A mostly helical protein surface that mixes greasy side chains with charged and polar ones sets a binder two jobs: cover the hydrophobic parts, and compensate any polar group that loses its water along the way. That is the problem here, where a nanobody faces a TerB family tellurite resistance protein from Winogradskyella.

Target sequence: MSEELLTRLGCLFYAIAKADNNLSFHEYFKLTEILEKHWQHIGETNIAYIKSKFNTLQENNAAAAACFNAFLEFLHQYPNLFDDEFKTLILKTANEIAYAYAKINKSELNFMARLSLEFKK

Starting nanobody: QVQLVESGGGLVQAGGSLRLSCAASGFIFGVSIDWWYRQAPGKEREWVAAILNANGFTWYADSVKGRFTISRDNAKNTVYLQMNSLKPEDTAVYYCNVVNLDDDGETSDYWGQGTQVTVSA

In silico complex, binder last:
């Protein structure tokens, strides 16, 4: 996987976790469990890269909407990187992140709906 | 013009069950999240459950997990809320809300008029 793809995945997962909630430092460890559960096939180095980008965004208190849009821009530029199996994995991961962090809110679920719409195009 | 009509509310004893329905009329493109909200007297409106029509993902507030089930009949364009093991604190006006994203990514937000649920001790 390219470093840019890993970066954009970090942006997406951060946006789902952040939404309009304040994200605590302990919630980085929830992402670790989710990625190690479902993303083992990409290897530990690639998983660590995604986590590092998520952590950087959290430390900088990055805006969730901007990070979500950064993923969508990449998806639109390189749609061929996202086959159906990969889209399914991403959606499953995003849903687990939405459940794992603080509380479900309208902004998180609107991101989930937008992601689903974009993957059907 | 999309219209939402809730039904199925009423008076029920604690421990009982009710099934709410929200029928949507009109034409909805794209992807939607169907929400159930509730508002008790003197309290803020709060979400209860949500379902994403694209993949059937469901979300529940902690206060209703294991007791309430959201579902959707796409052929009837209707969302349901099965409410079991009802408690007096579930007493509220229940509203359905549909957030729709069309193919252009534009959002539309539709609300029903609400249906009263009263749970007696």
């Amino acid at each position: 996987m390219s470093e840019e793809l890993l970066t954009r995945l970090g942006c997406l997962f951060y946006a789902i976790a952040k939404a309009d909630n304040n994200l605590s430092f302990h919630e980085y460890f929830k992402l670790t469990e989710i990625l190690e559960k479902h993303w083992q096939h990409i290897g530990e180095t690639n998983i660590a890269y995604i986590k590092s980008k998520f952590n950087t965004l959290q430390e900088n208190n990055a805006a969730a909407a901007a990070c979500f849009n950064a993923f969508l821009e990449f998806l639109h530029q390189y749609p061929n990187l996202f086959d159906d199996e990969f889209k399914t994995l991403i959606l499953k991961t995003a849903n687990e992140i939405a459940y794992a962090y603080a509380k479900i809110n309208k902004s998180e679920l609107n991101f989930m709906a937008r992601l689903s719409l974009e993957f059907k195009k | 013009q999309v219209q939402l009509v809730e039904s199925g509310g009423g008076l029920v004893q604690a421990g009982g069950s009710l099934r709410l329905s929200c029928a949507a009329s009109g034409f909805i493109f794209g992807v939607s999240i169907d929400w159930w909200y509730r508002q008790a007297p003197g309290k803020e409106r709060e979400w209860v459950a949500a379902i994403l029509n694209a993949n059937g993902f469901t979300w529940y507030a902690d206060s209703v997990k294991g007791r309430f089930t959201i579902s959707r009949d796409n052929a009837k364009n209707t969302v349901y809320l099965q409410m079991n093991s009802l408690k007096p604190e579930d007493t509220a006006v229940y509203y359905c809300n549909v957030v729709n994203l069309d193919d252009d990514g534009e959002t539309s937000d539709y609300w029903g008029q609400g249906t009263q649920v009263t749970v007696s001790a």

All structures and outcomes here come from computation, not experiment. Numbering runs sequentially along each chain rather than by an antibody scheme. Every substitution is in the nanobody, and each trial is compared with its parent, the best design so far.

At the start, the binder's CDR1 lies against target residues from N105 to L117, and its CDR2 reaches target L91, N95, Y99 and M112, among others. CDR3 meets target K106, A113, R114 and L117.

The first trial is A54G/G105N, and the predicted grip on the target neither tightens nor loosens. Binder A54 only grazes target S116 and K120, and glycine gives up even that, while the new asparagine at 105 gains contact with target R114. The two effects may cancel, or both may be negligible. The parent stays.

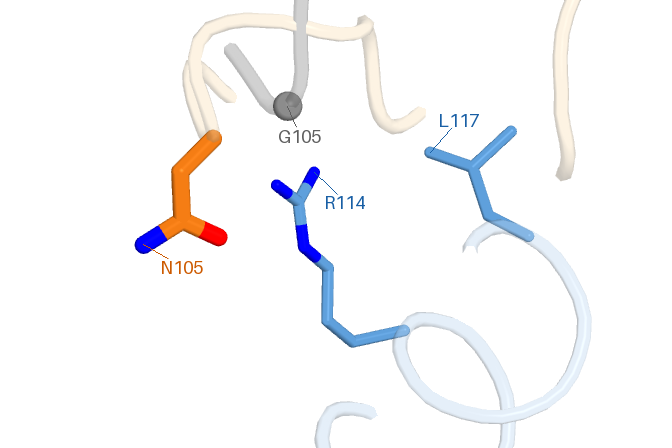
G105N near target R114 and L117, with the old side chain in gray, the new one in orange and target residues in blue. In every panel, a dashed line is a polar contact in that particular model; the text counts only contacts that most of the models share.

Here's the takeaway for D109E: predicted binding holds steady. Binder D109 forms a salt bridge with target K106, and glutamate forms it too. The pairing seems to tolerate an extra methylene, but nothing is gained, so aspartate remains.

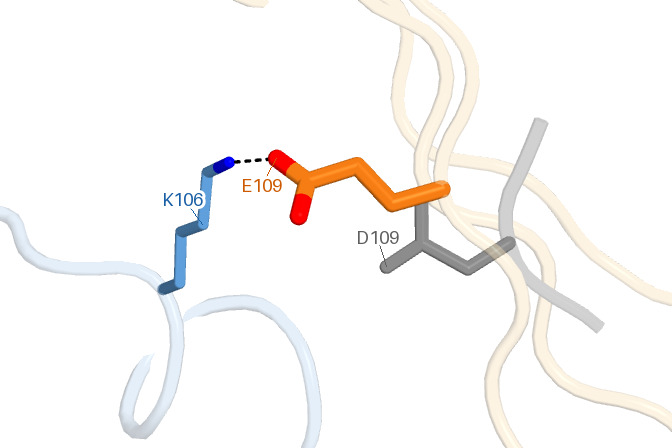
D109E beside target K106.

When W35D/D102Y is modeled, the complex is destabilized. In the parent, W35 covers target N105, K106 and L109, whereas D102 just brushes target L117. The variant cannot be placed reliably on the target. Swapping a broad ring for a small charged group beside a leucine is the likelier culprit, though the substitutions are not tested separately.

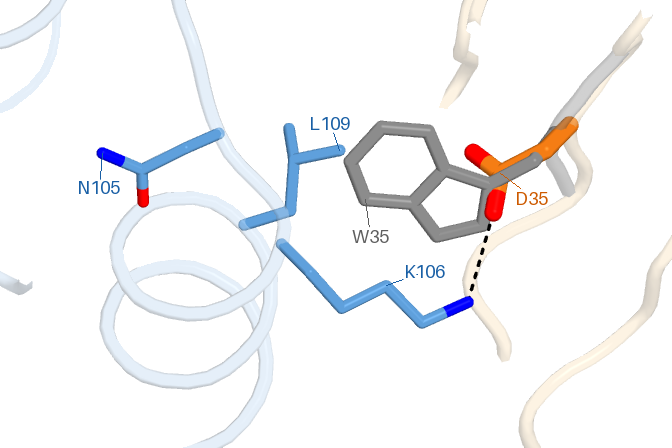
W35D with target N105, K106 and L109.

With D109T, the computed grip loosens. No dependable binding arrangement emerges, but threonine has no charge with which to replace the salt bridge to target K106. Since glutamate is tolerated, the negative charge looks like the important feature.

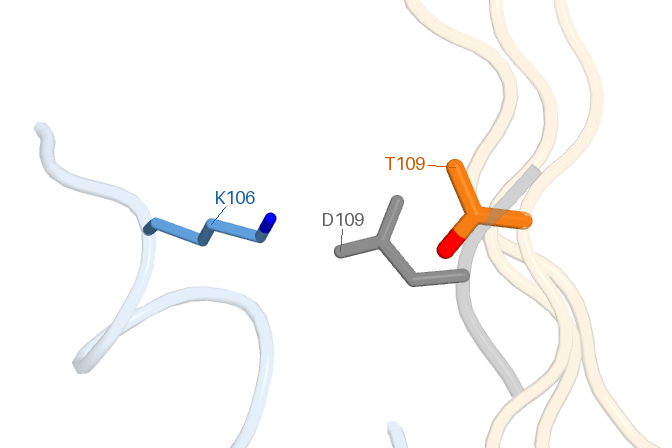
D109T beside target K106.

For F57P/L101V, the prediction is that binding deteriorates. Binder F57 rests on target L91, N95 and M112, and binder L101 on target A113, R114 and L117. The variant's own contacts are uncertain. Proline removes an aromatic surface and restricts the backbone, while valine shortens the reach of CDR3, so either could contribute.

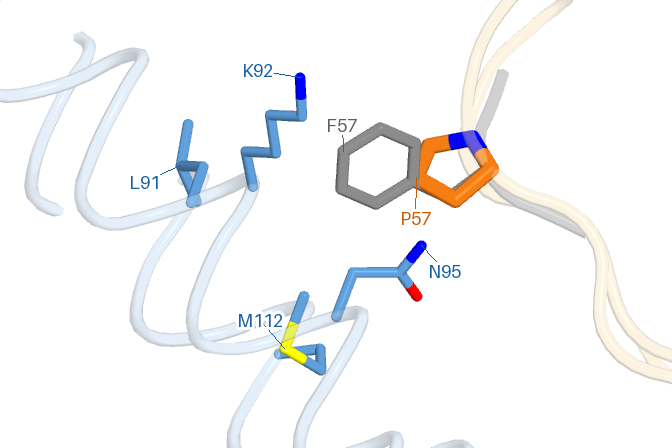
F57P, with the variant laid onto the parent's pose, near target L91, K92, N95 and M112.

Modeling A54L gives a more stable complex. Where alanine hardly reaches target S116 and K120, leucine settles against both and against target L117. Binder N55 also gains a hydrogen bond to target S116, and binder Y60 a backbone hydrogen bond to target Y99, although packing is lost between binder V31 and target A113 and between binder W59 and target N95. The larger side chain probably covers exposed nonpolar surface, which can include the hydrocarbon stem of a lysine. This variant becomes the parent.

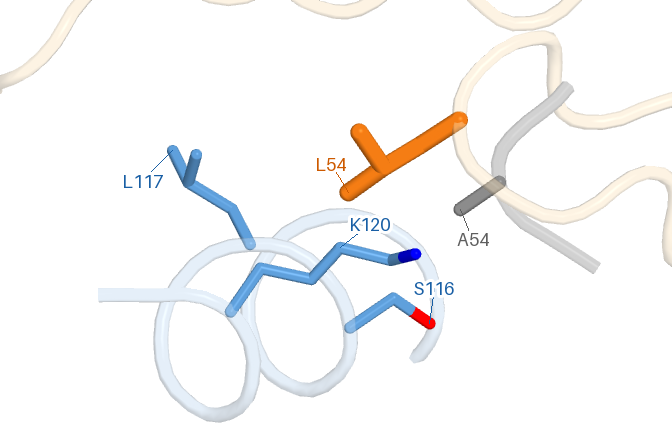
A54L with target S116, L117 and K120.

The predicted grip of the W59F/L101Y variant loosens sharply. The parent's W59 hydrogen bonds to target N95 and lies against target Y99, I104, L109 and M112, while its L101 contacts target A113. Phenylalanine is smaller than tryptophan and lacks its NH donor, and tyrosine might crowd position 101. With no trustworthy structure for the variant, both explanations remain open.

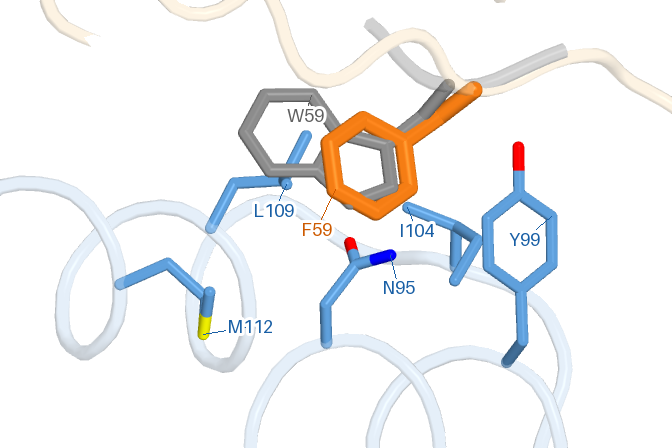
W59F among target N95, Y99, I104, L109 and M112.

The takeaway for D109Y is that computed binding deteriorates badly. The nanobody's position becomes uncertain, and the chemistry echoes the threonine trial: a neutral side chain cannot form a salt bridge with target K106. The ring's bulk may add to the cost.

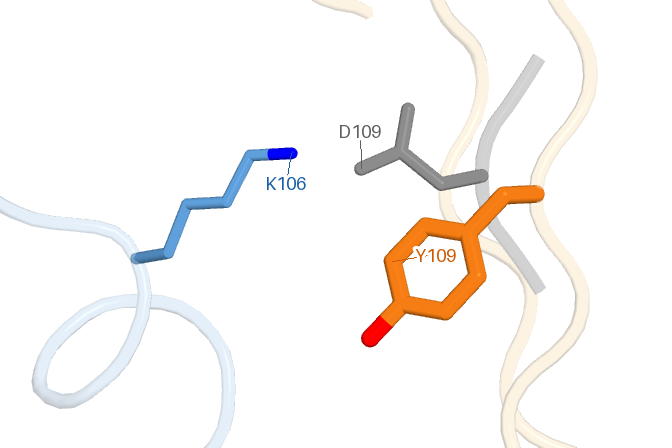
D109Y beside target K106.

When N100L is modeled, the complex is stabilized. Neither asparagine nor leucine makes a lasting contact with the target here, and binder W59 loses its packing against target M112, so the contacts do not explain the gain. An effect on the shape of CDR3 is possible, but that is a guess. N100L joins A54L in the parent.

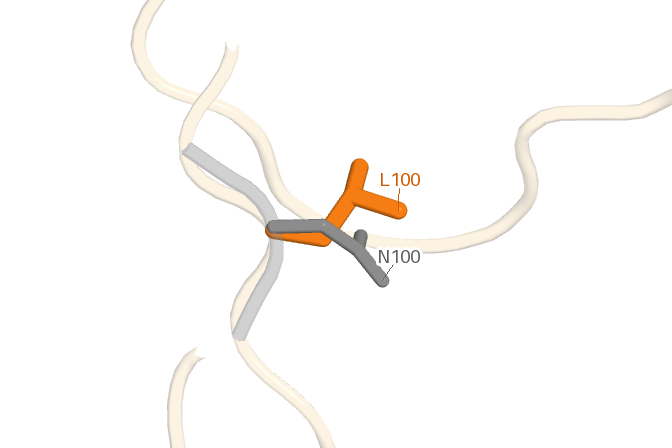
N100L, with no target residue close enough to be drawn.

With L52N/L101A, the modeled grip becomes much looser. Both binder leucines sit against target A113, and L101 also meets target R114; the variant has no clear docking arrangement. Alanine's methyl group offers a polar side chain nothing to bond with, so asparagine may be a poor neighbor for target A113. Trimming position 101 could compound the loss.

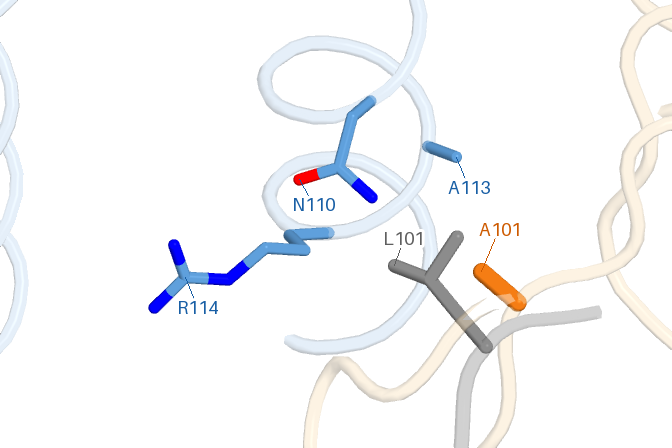
L101A near target N110, A113 and R114.

For S32R, predicted binding falls off steeply. Binder S32 has no persistent target contact, and the arginine variant cannot be positioned with confidence, so the contacts offer no explanation. A long cation might disturb CDR1 or be repelled by the site's basic residues.

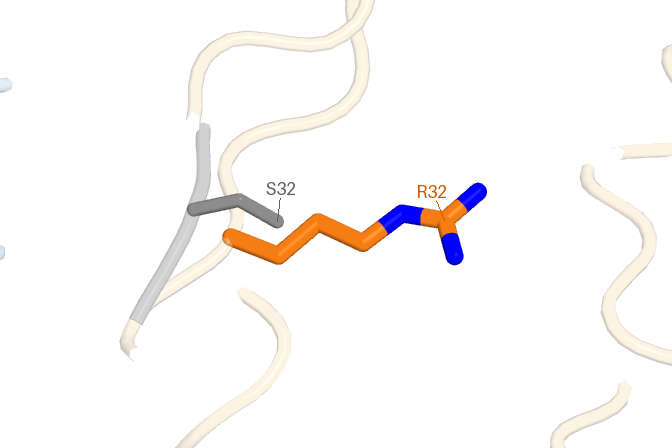
S32R, with no target residue near enough to show.

In the model of D103N/D109Y, the complex is strongly destabilized. The parent has a backbone hydrogen bond between its D103 and target K121, plus the salt bridge from its D109 to target K106. The variant's contacts are unresolved, but asparagine could in principle keep such a hydrogen bond. D109Y has already been costly alone, making it the main suspect.

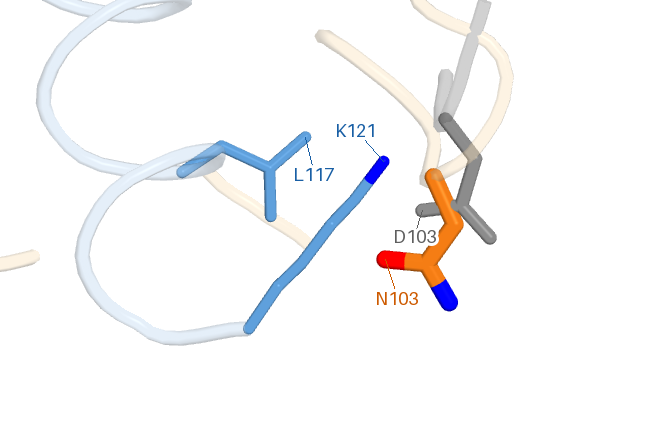
D103N near target L117 and K121.

The L52V variant is predicted to grip far more loosely. Leucine lies against target A113, and with valine no convincing bound arrangement appears. Valine is still hydrophobic, but it is shorter and branches closer to the backbone, which suggests that this position depends on reach and shape.

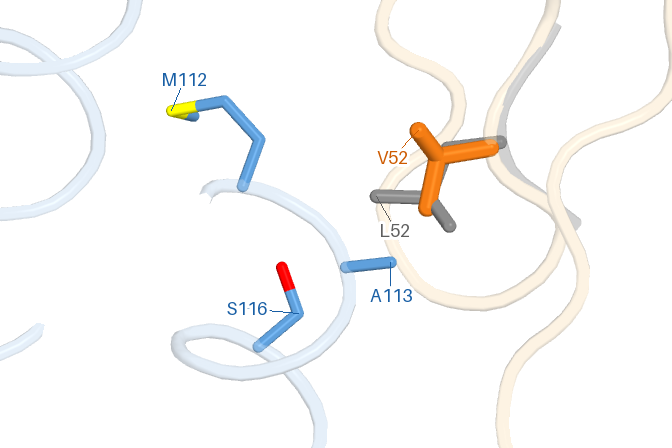
L52V with target M112, A113 and S116.

Here's the takeaway for D109Y alone, now on the parent carrying N100L: predicted binding again deteriorates greatly. This time the new contacts can be read. The salt bridge to target K106 is gone, and tyrosine merely skims target N110. Binder V99 also loses target K106 and binder W35 loses target I104, while binder W59 regains target M112. The ring apparently supplies little in exchange for the charge.

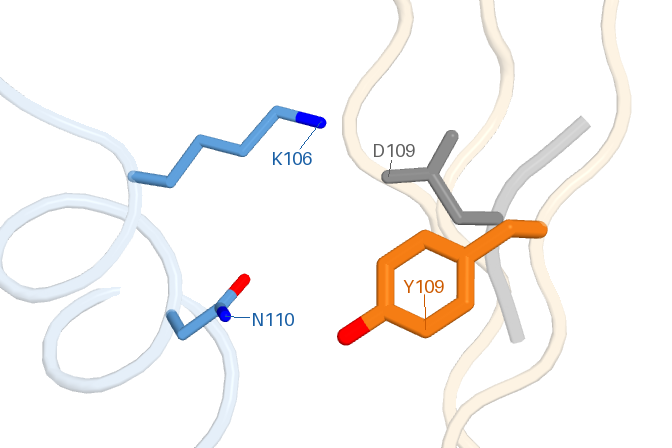
D109Y near target K106 and N110.

When L101T is modeled, the stability of the complex is essentially unaffected. Leucine's packing against target A113 and R114 gives way to glancing contacts with those two and target L117. The parent keeps leucine, but this tolerance hints that the earlier paired losses involving position 101 owe more to the substitutions at 57, 59 and 52.

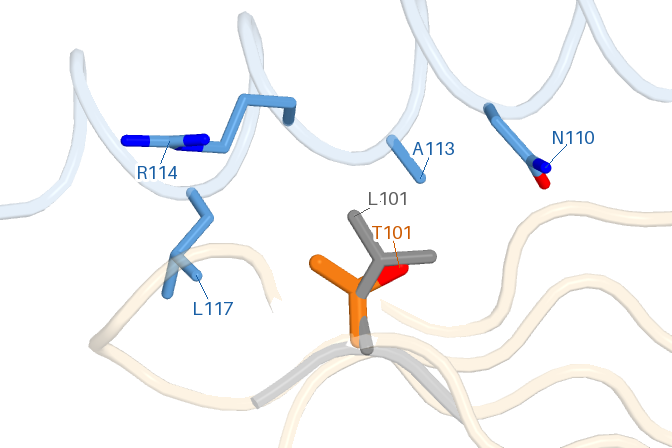
L101T with target N110, A113, R114 and L117.

With F57E/L101I, the expected grip slackens dramatically. Binder F57 covers target N95 and M112 in the parent, and binder L101 meets target A113 and R114; where the variant sits is unclear. Isoleucine is a mild change at a position that accepts threonine. The more plausible cause is glutamate, which removes the ring and puts a water-loving charge beside a methionine.

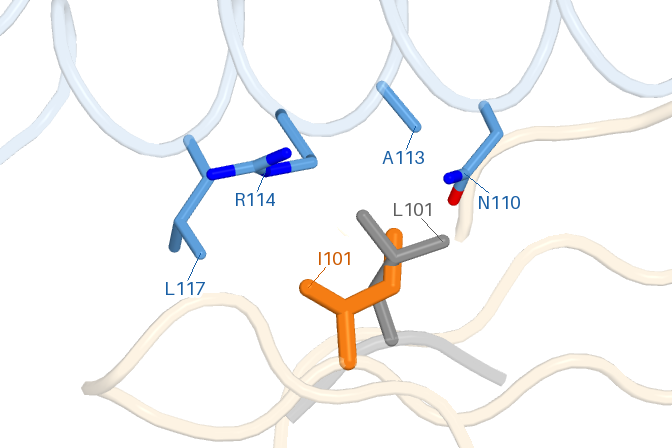
L101I with target N110, A113, R114 and L117.

For V31W/L54P, computed binding deteriorates severely. Binder V31 contacts target A113 and L117, whereas tryptophan reaches target S116, L117 and K120, the very patch that binder L54 covers in the parent. Proline keeps no stable contact, and binder W35 loses target I104. Covering the patch from CDR1 apparently does not make up for the change in CDR2, although the tryptophan could itself be part of the problem.

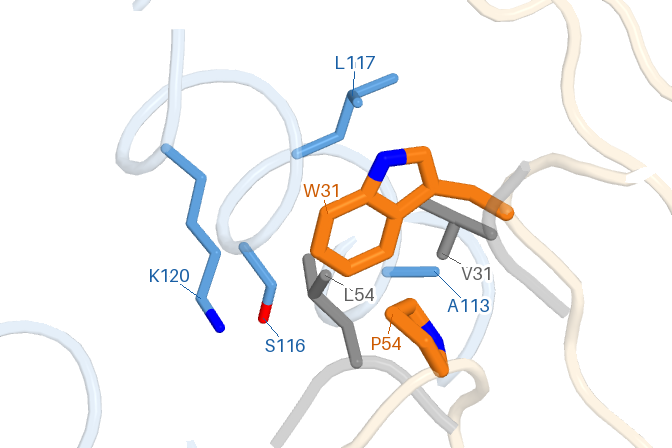
V31W/L54P near target A113, S116, L117 and K120.

When V31A/L101M is modeled, the complex is stabilized. Alanine retains only a light touch on target A113 and L117, where valine packed. Methionine keeps leucine's contacts with target A113 and R114 and adds target N110 and L117. Its flexible, unbranched chain may follow the helix better, perhaps using room freed by alanine, but neither substitution is tested alone. Both are kept.

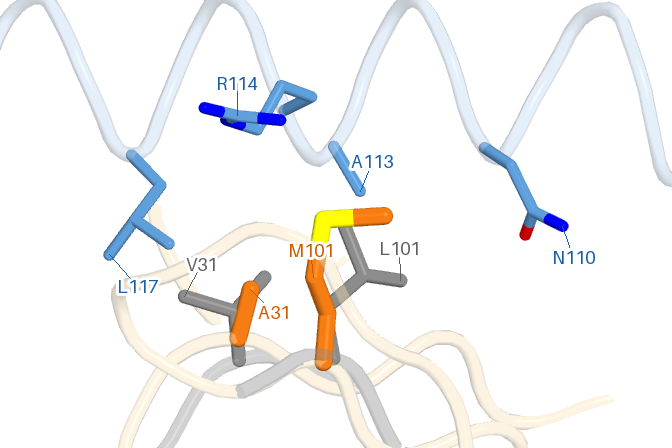
V31A/L101M with target N110, A113, R114 and L117.

The best design overall is therefore V31A/A54L/N100L/L101M. It is predicted to bind far better than the starting nanobody, and its interface is modeled with confidence.

Final sequence: QVQLVESGGGLVQAGGSLRLSCAASGFIFGASIDWWYRQAPGKEREWVAAILNLNGFTWYADSVKGRFTISRDNAKNTVYLQMNSLKPEDTAVYYCNVVLMDDDGETSDYWGQGTQVTVSA

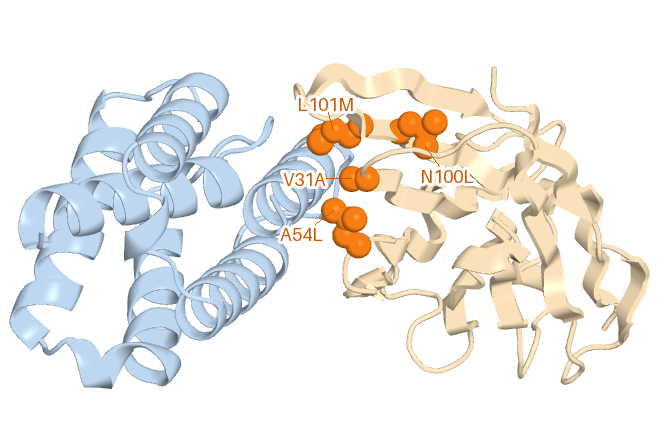
The final complex, with the target in pale blue, the binder in pale orange and the side chains that differ from the start as orange spheres.

For this target, the predictions favor a broad hydrophobic face with well-placed polar partners. Binder position 109 needs an acid, either aspartate or glutamate, to pair with target K106, which also hydrogen bonds to binder N97. Leucine is favored at 52, against target A113, and at 54, across target S116, L117 and K120. The binder's aromatics look worth keeping, though that evidence comes from paired substitutions: W35 over target I104, N105, K106 and L109, F57 over target L91 and M112, and W59 against target Y99 with a hydrogen bond to target N95. Binder position 101 is more forgiving, with methionine favored alongside alanine at 31, and leucine at 100 helps without a steady target contact.

The predictions argue against neutralizing binder position 109, shortening 52 to valine or placing arginine at 32. More tentatively, they also disfavor replacing the interface aromatics with acids or putting proline at 54 or 57 in CDR2.